Client: My target is a YwqK family antitoxin from Flavobacteriaceae, and the site features a loop tryptophan flanked by basic residues.

The target sequence is: MKYIFTIALCFSITFGCAQIDTLQQKMLPMSATIEKPYKVGSVYYKKGTKTPYTGVLYGKFDNGKYLTLQEYKGGIGNGTYINYYENGNPKEVGTYIDNRVEGPVKLYHSNGKIKASGTFKHWKRRTGLWTFYDENGKQVKTISY

My starting 75-residue minibinder is: MPKNVSRRAVNRLFFQAYALLDESDPDKILDLTDKLSDIYEKLYDAKDSDTDALDSIAEELLELYAEVAAKRAAA

The predicted pose of the binder on its target:
């Protein structure tokens, strides 16, 4: 029932809740993996297995809170990633495609309010319309890349 | 001059350069981030057997890393 609970509470905050549901899959610390080179970056395997890892890989700050969560398919970054501030608030929520940092992205202020939204292509190159917000949630500029 | 570098070595250089950029003020380093994105595409397309391409990419990454480090030291 955790999917229904998460979705029902988050329909007024649709993107964040969808990301949480996606990230409730299998979870493994990055330290429990080995890697082989891919085109750029790595193919990850759970230590002691021969099958490329599918699920979420995570890292943590020294304070035990998540530093990052990333979706993997066949050992390759593919799906949603979330990077966090040390206070546990999301800092960046974006998209991997075939180990590329590419697709929709939202950046957040440390207080949890949106800082920017836009799109990456290739490896974090800004593209298209980007909207920026101050720490009070007020839109302050738009840039087309 | 890097010679006969492996894909693993080039990937390490890529993420070393990225880590240094990621620690910097994004508004001050956008041109360098764009250079890294261009290098990403070259590395993504390069074959392991193309040792000249991999060596050239490694040199670009070392130069970019040096540019980022110099810019941070001047700040």
């Amino acid at each position: 029932m955790k999917y229904i609970f998460t979705i029902a509470l988050c329909f007024s905050i649709t993107f964040g809740c969808a990301q949480i549901d996606t990230l409730q899959q299998k979870m493994l610390p990055m330290s429990a993996t080995i890697e082989k080179p891919y085109k750029v970056g790595s193919v990850y395997y759970k230590k002691g297995t021969k099958t490329p890892y599918t699920g979420v890989l995570y890292g943590k700050f020294d304070n035990g809170k998540y530093l990052t969560l990333q979706e993997y398919k066949g050992g390759i970054g593919n799906g949603t990633y979330i990077n966090y501030y040390e206070n546990g608030n999301p800092k960046e929520v974006g998209t991997y495609i075939d180990n590329r940092v590419e697709g929709p992205v939202k950046l957040y202020h440390s207080n949890g309010k949106i800082k920017a939204s836009g799109t990456f292509k290739h490896w974090k190159r800004r593209t298209g319309l980007w909207t920026f917000y101050d720490e009070n949630g007020k839109q302050v500029k738009t840039i087309s890349y | 001059m890097p010679k006969n570098v492996s894909r693993r070595a080039v990937n390490r250089l890529f993420f070393q350069a990225y880590a240094l950029l990621d620690e910097s003020d994004p508004d001050k380093i956008l041109d360098l981030t764009d250079k890294l994105s261009d290098i990403y595409e070259k590395l993504y397309d390069a074959k392991d057997s193309d040792t000249d391409a991999l060596d050239s990419i490694a040199e670009e990454l070392l130069e970019l890393y040096a540019e980022v480090a110099a810019k941070r030291a001047a700040a």

Consultant: That tryptophan is W123, followed by K124, R125 and R126. Other target loops supply V40 and R100, and the binder faces them with helices 1 and 2. All structures and binding effects here are computed, and none is measured.

Client: Which direction does binding move with L43E in the binder?

Consultant: Sharply downward, in the prediction. L43 on helix 2 rests against target V40, and with glutamate the complex cannot be placed reliably. A charge probably suits that nonpolar contact poorly. The start remains the working design.

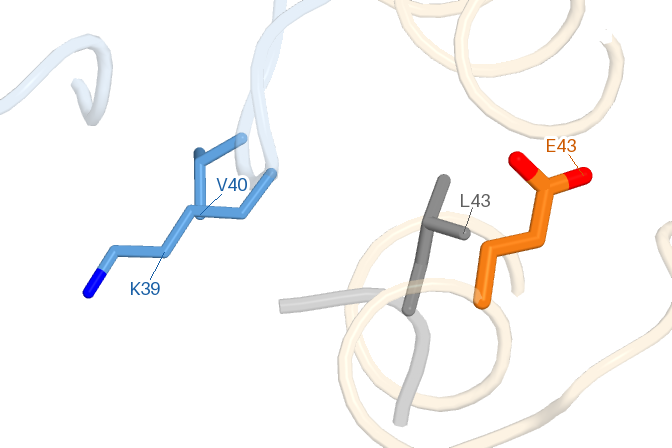
L43E near target K39 and V40, with the old side chain gray, the new one orange and target residues blue. Throughout, dashed lines are the polar contacts of just the one model drawn; some don't hold up in repeat predictions, and the text doesn't count them.

Client: Should S37L be considered a gain-of-binding variant?

Consultant: No, a large loss is predicted. S37 on helix 2 lies against target R125. Leucine may be too bulky there, though this trial yields no dependable pose to confirm it. Serine stays.

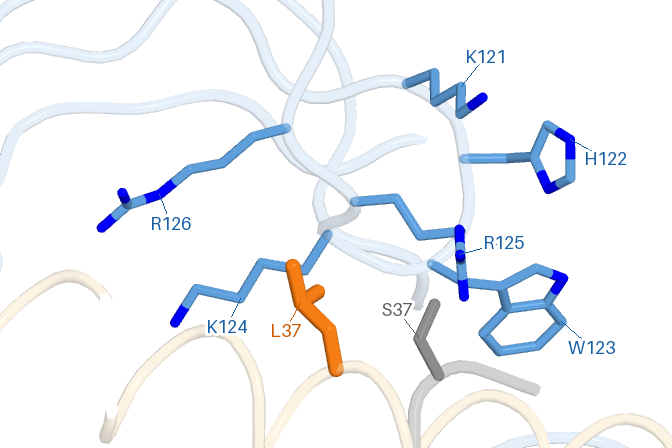
S37L beside the target stretch from K121 to R126.

Client: I'm thinking about L30Q. Worth it?

Consultant: Not for binding; little change is expected. L30 on helix 2 only grazes target R126 and Y145, and glutamine still brushes R126, so little seems at stake. Leucine stays.

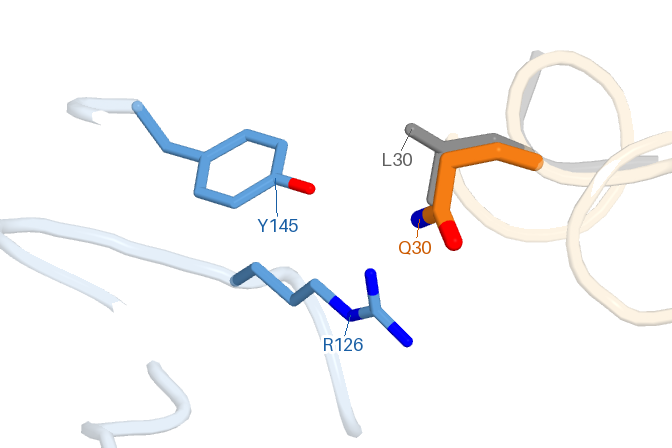
L30Q with target R126 and Y145.

Client: My colleague thinks R7Y binds more poorly than the working design. Is that true?

Consultant: Yes, the prediction agrees. R7 on helix 1 lies along target P37 and K39 and hydrogen-bonds to the K39 backbone. Tyrosine trades all that for a bond to the target's V40 backbone, apparently a poor exchange. Arginine stays.

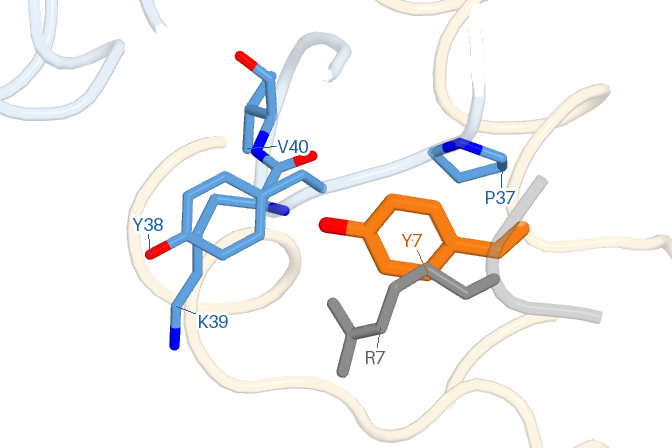
R7Y with target P37, Y38, K39 and V40.

Client: Does D34N favour binding or disfavour it?

Consultant: It favours predicted binding. On helix 2, asparagine keeps aspartate's packing and backbone hydrogen bond with target R125 but gives up the salt bridge. The contacts do not explain why that helps. D34N enters the working design.

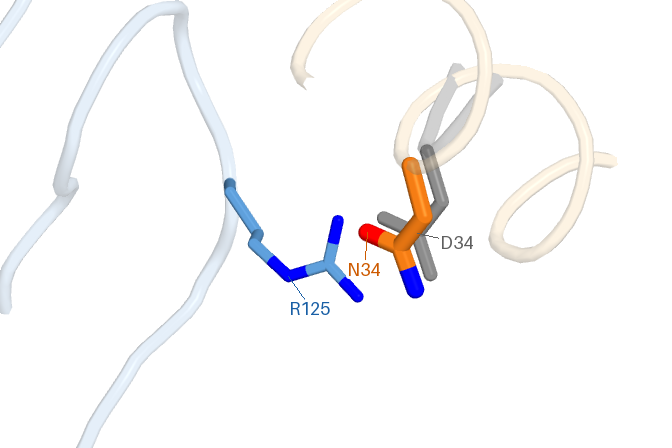
D34N beside target R125.

Client: Where does N11H stand relative to the working design?

Consultant: Behind it, as modelled. N11 on helix 1 hydrogen-bonds to the backbone of target Y38 and G41, and histidine keeps only the G41 bond. Binder F14 and F15 also lose contact with target V40, suggesting that the larger ring disturbs the fit. Asparagine stays.

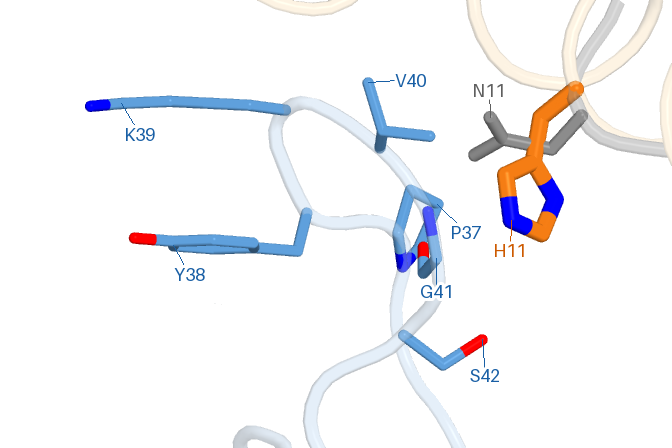
N11H along target residues P37 to S42.

Client: Which way does binding move with N34W?

Consultant: Downward, by prediction. Tryptophan still touches target R125, but the backbone hydrogen bond goes, as does the bond from binder E41 to target H122. Its bulk may shift helix 2. N34 stays.

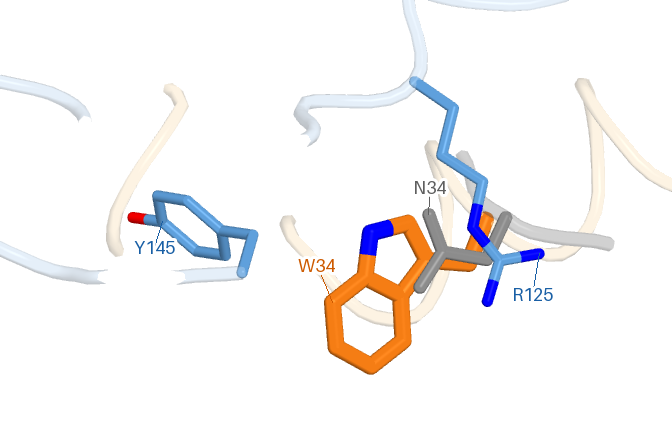
N34W with target R125 and Y145.

Client: Does E41D count as a gain of binding?

Consultant: No, it is predicted to be neutral. The shorter acid on helix 2 loses the salt bridge to target R100 but keeps a hydrogen bond to target H122, while binder S37 gains one to target R125. The bridge seems dispensable, though E41 stays.

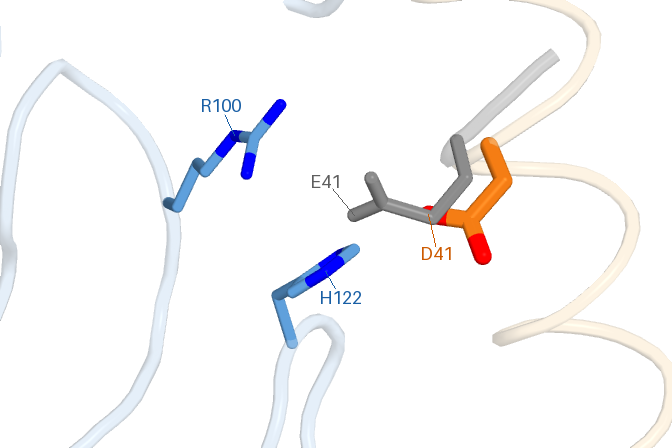
E41D with target R100 and H122.

Client: Is Y44L worth making?

Consultant: Probably not; binding is predicted to fall. Y44 on helix 2 lies against target K39 and R100 and hydrogen-bonds to D98. Leucine retains only K39, presumably because it lacks the ring's reach and the hydroxyl. Tyrosine stays.

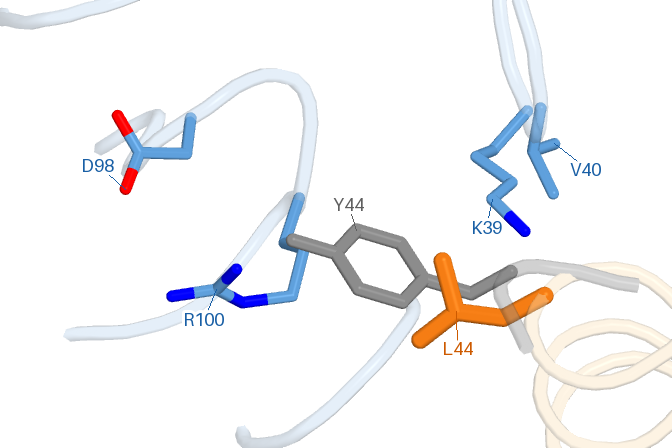
Y44L among target K39, V40, D98 and R100.

Client: Is my colleague right that N11Y binds more poorly than the working design?

Consultant: Yes, weaker binding is expected. Tyrosine still touches target V40 and G41 but makes neither backbone hydrogen bond. As with histidine, binder F14 and F15 lose target V40, so this position appears to need a small polar side chain. N11 stays.

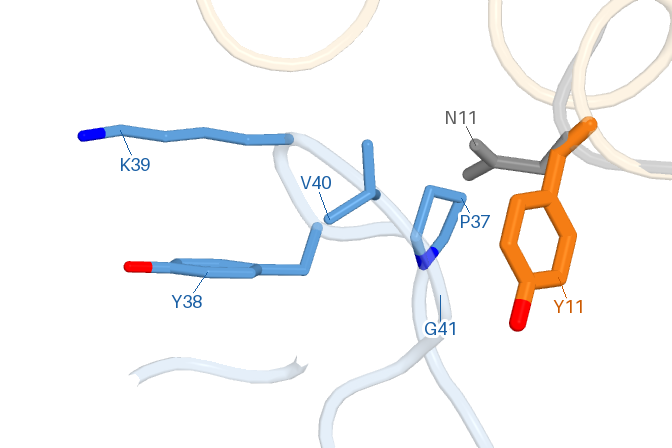
N11Y along target residues P37 to G41.

Client: Is Y40F favourable or unfavourable for binding?

Consultant: Favourable, as computed. Removing the hydroxyl from this helix 2 residue costs a hydrogen bond to the target's N99 backbone, but the ring keeps target V40, R100 and W123 and adds H122. A fully nonpolar group may settle better here. Y40F joins D34N in the working design.

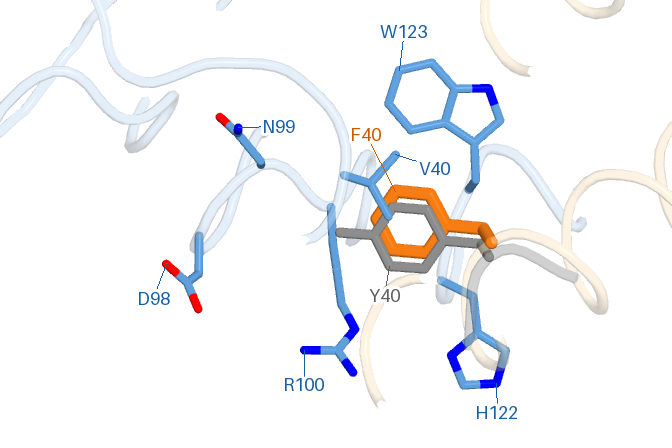
Y40F among target V40, N99, R100, H122 and W123.

Client: How does F14M compare with the working design?

Consultant: It falls far behind in predicted binding. F14 on helix 1 spans target V40 and W123, whereas methionine holds no lasting contact. A broad, rigid ring probably bridges the two loops as a flexible chain cannot. F14 stays.

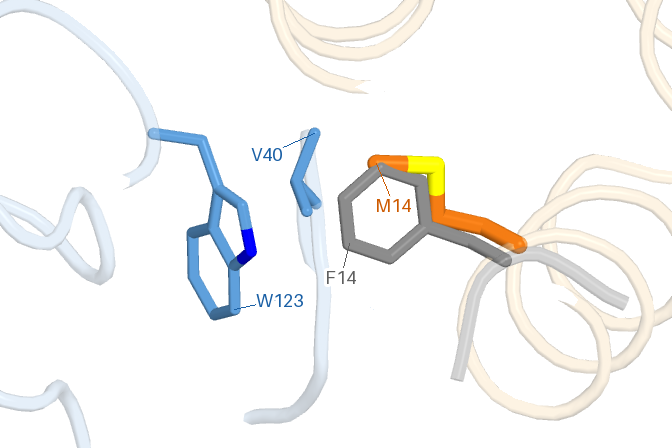
F14M with target V40 and W123.

Client: In which direction does F40Q take binding?

Consultant: Steeply downward, the prediction says. Glutamine still meets target V40 and W123 but loses R100 and H122, and binder F14 and F15 slip off target V40. A polar amide likely sits badly in this hydrophobic cluster. F40 stays.

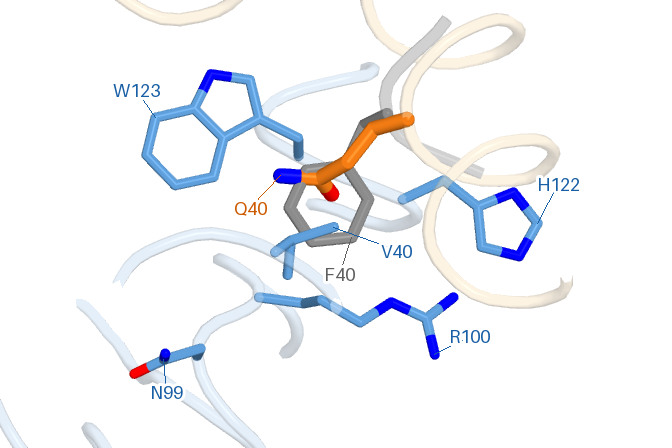
F40Q among target V40, R100, H122 and W123.

Client: Should I regard Y18D as a gain-of-binding variant?

Consultant: Yes, a gain is predicted. Y18 on helix 1 touches target W123 and K124 and hydrogen-bonds to the lysine. Aspartate still touches W123, hydrogen-bonds to it and forms a salt bridge with K124. That lysine also gains a bridge to binder D22 and contact with binder T33, so a small acid seems to let the binder gather around its positive charge. Y18D is carried forward.

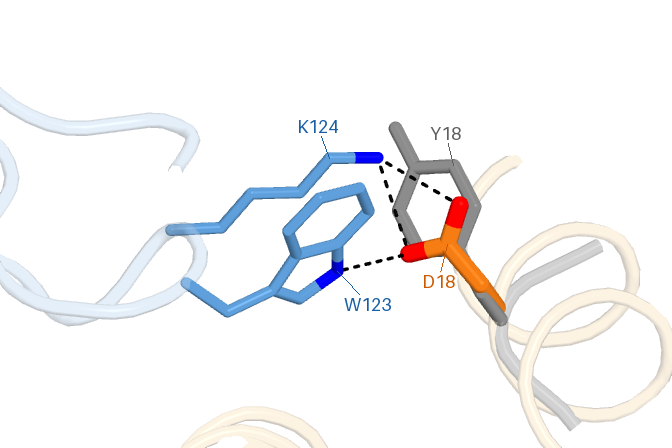
Y18D with target W123 and K124.

Client: What about E67K? Worth it?

Consultant: Not for binding, which is expected to stay about level. Neither side chain at this helix 3 position keeps in touch with the target, which probably explains why reversing the charge matters so little. E67 stays.

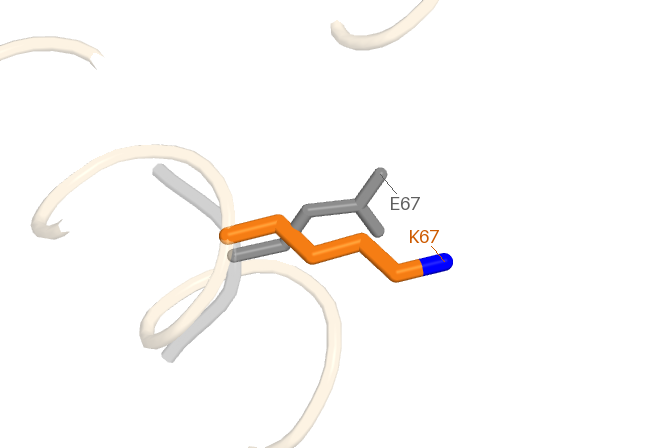
E67K, with no target residue near enough to draw.

Client: My colleague expects E41N to bind more poorly than the working design. Your opinion?

Consultant: No, predicted binding is comparable. Asparagine stays against target H122 and loses the R100 salt bridge. As in the aspartate trial, that bridge appears to add little. The working design keeps E41.

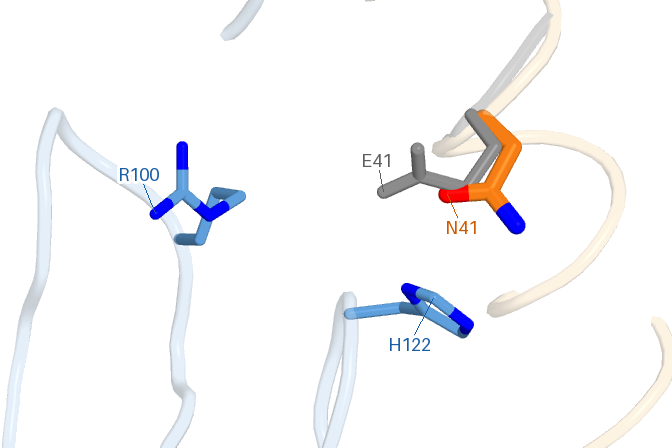
E41N with target R100 and H122.

Client: Does F40V favour binding or disfavour it?

Consultant: Neither, it seems from the prediction. Of phenylalanine's four target partners, valine keeps only W123, so the contacts alone do not explain the tie. Taken with tyrosine and glutamine, it suggests that nonpolar character matters more than size, although those trials precede Y18D. F40 stays.

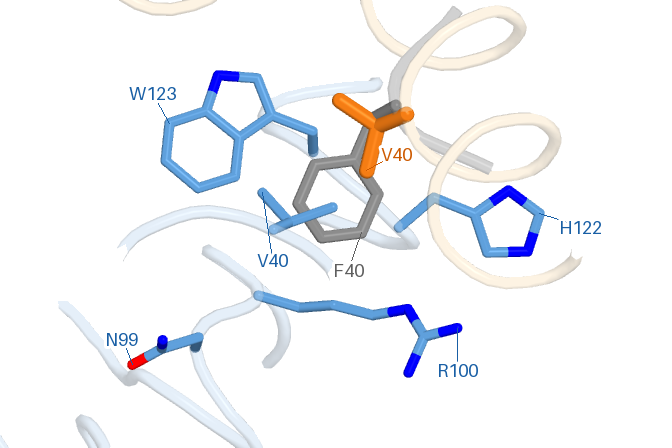
Binder edit F40V among target V40, R100, H122 and W123.

Client: Where does L30R stand against the working design?

Consultant: About level, as modelled. L30 now rests against target R126 and Y145. Arginine keeps only R126, placing like charges together, and binder D27 loses its salt bridge to that residue. This part of the interface seems forgiving, as it does with glutamine. L30 stays.

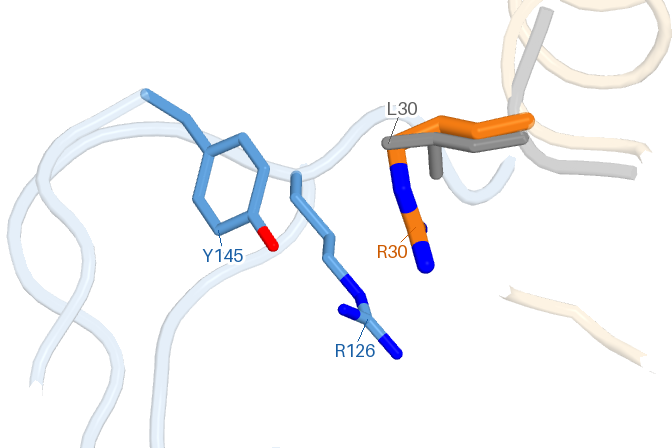
L30R with target R126 and Y145.

Client: Which design is best overall?

Consultant: The one carrying Y18D, D34N and Y40F. It is predicted to bind far better than the start, with a confidently modelled interface.

Its sequence is: MPKNVSRRAVNRLFFQADALLDESDPDKILDLTNKLSDIFEKLYDAKDSDTDALDSIAEELLELYAEVAAKRAAA

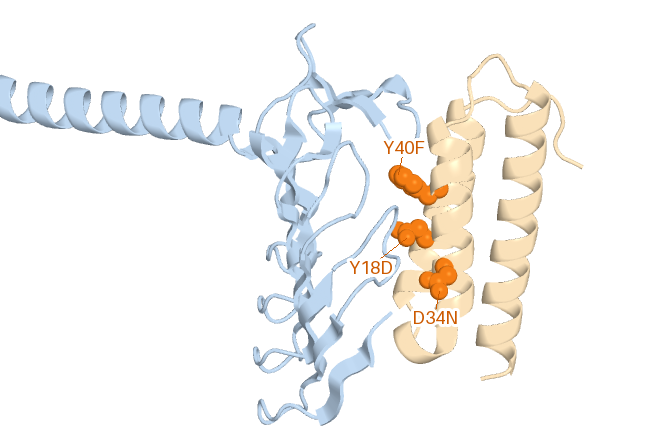
The whole final complex, with the target pale blue, the binder pale orange and the side chains from Y18D, D34N and Y40F as orange spheres.

Client: So what does this target want from a binder?

Consultant: The predictions favour a nonpolar cluster around target V40 and W123: phenylalanine at binder position 14, leucine at 43, and phenylalanine or valine at 40. Around it, they favour binder R7 and N11 bonding to the target backbone, binder Y44 reaching target D98 and R100, aspartate at 18 for target K124, and a compact, neutral asparagine at 34 beside target R125.

They argue against charge at binder position 43, a polar amide at 40, methionine at 14, tyrosine at 7, leucine at 44, and added bulk at 11, 34 or 37. Positions 30, 41 and 67 tolerate the edits tried. Judge each salt bridge separately: even on this basic surface, one predicted gain adds bridges while another removes one.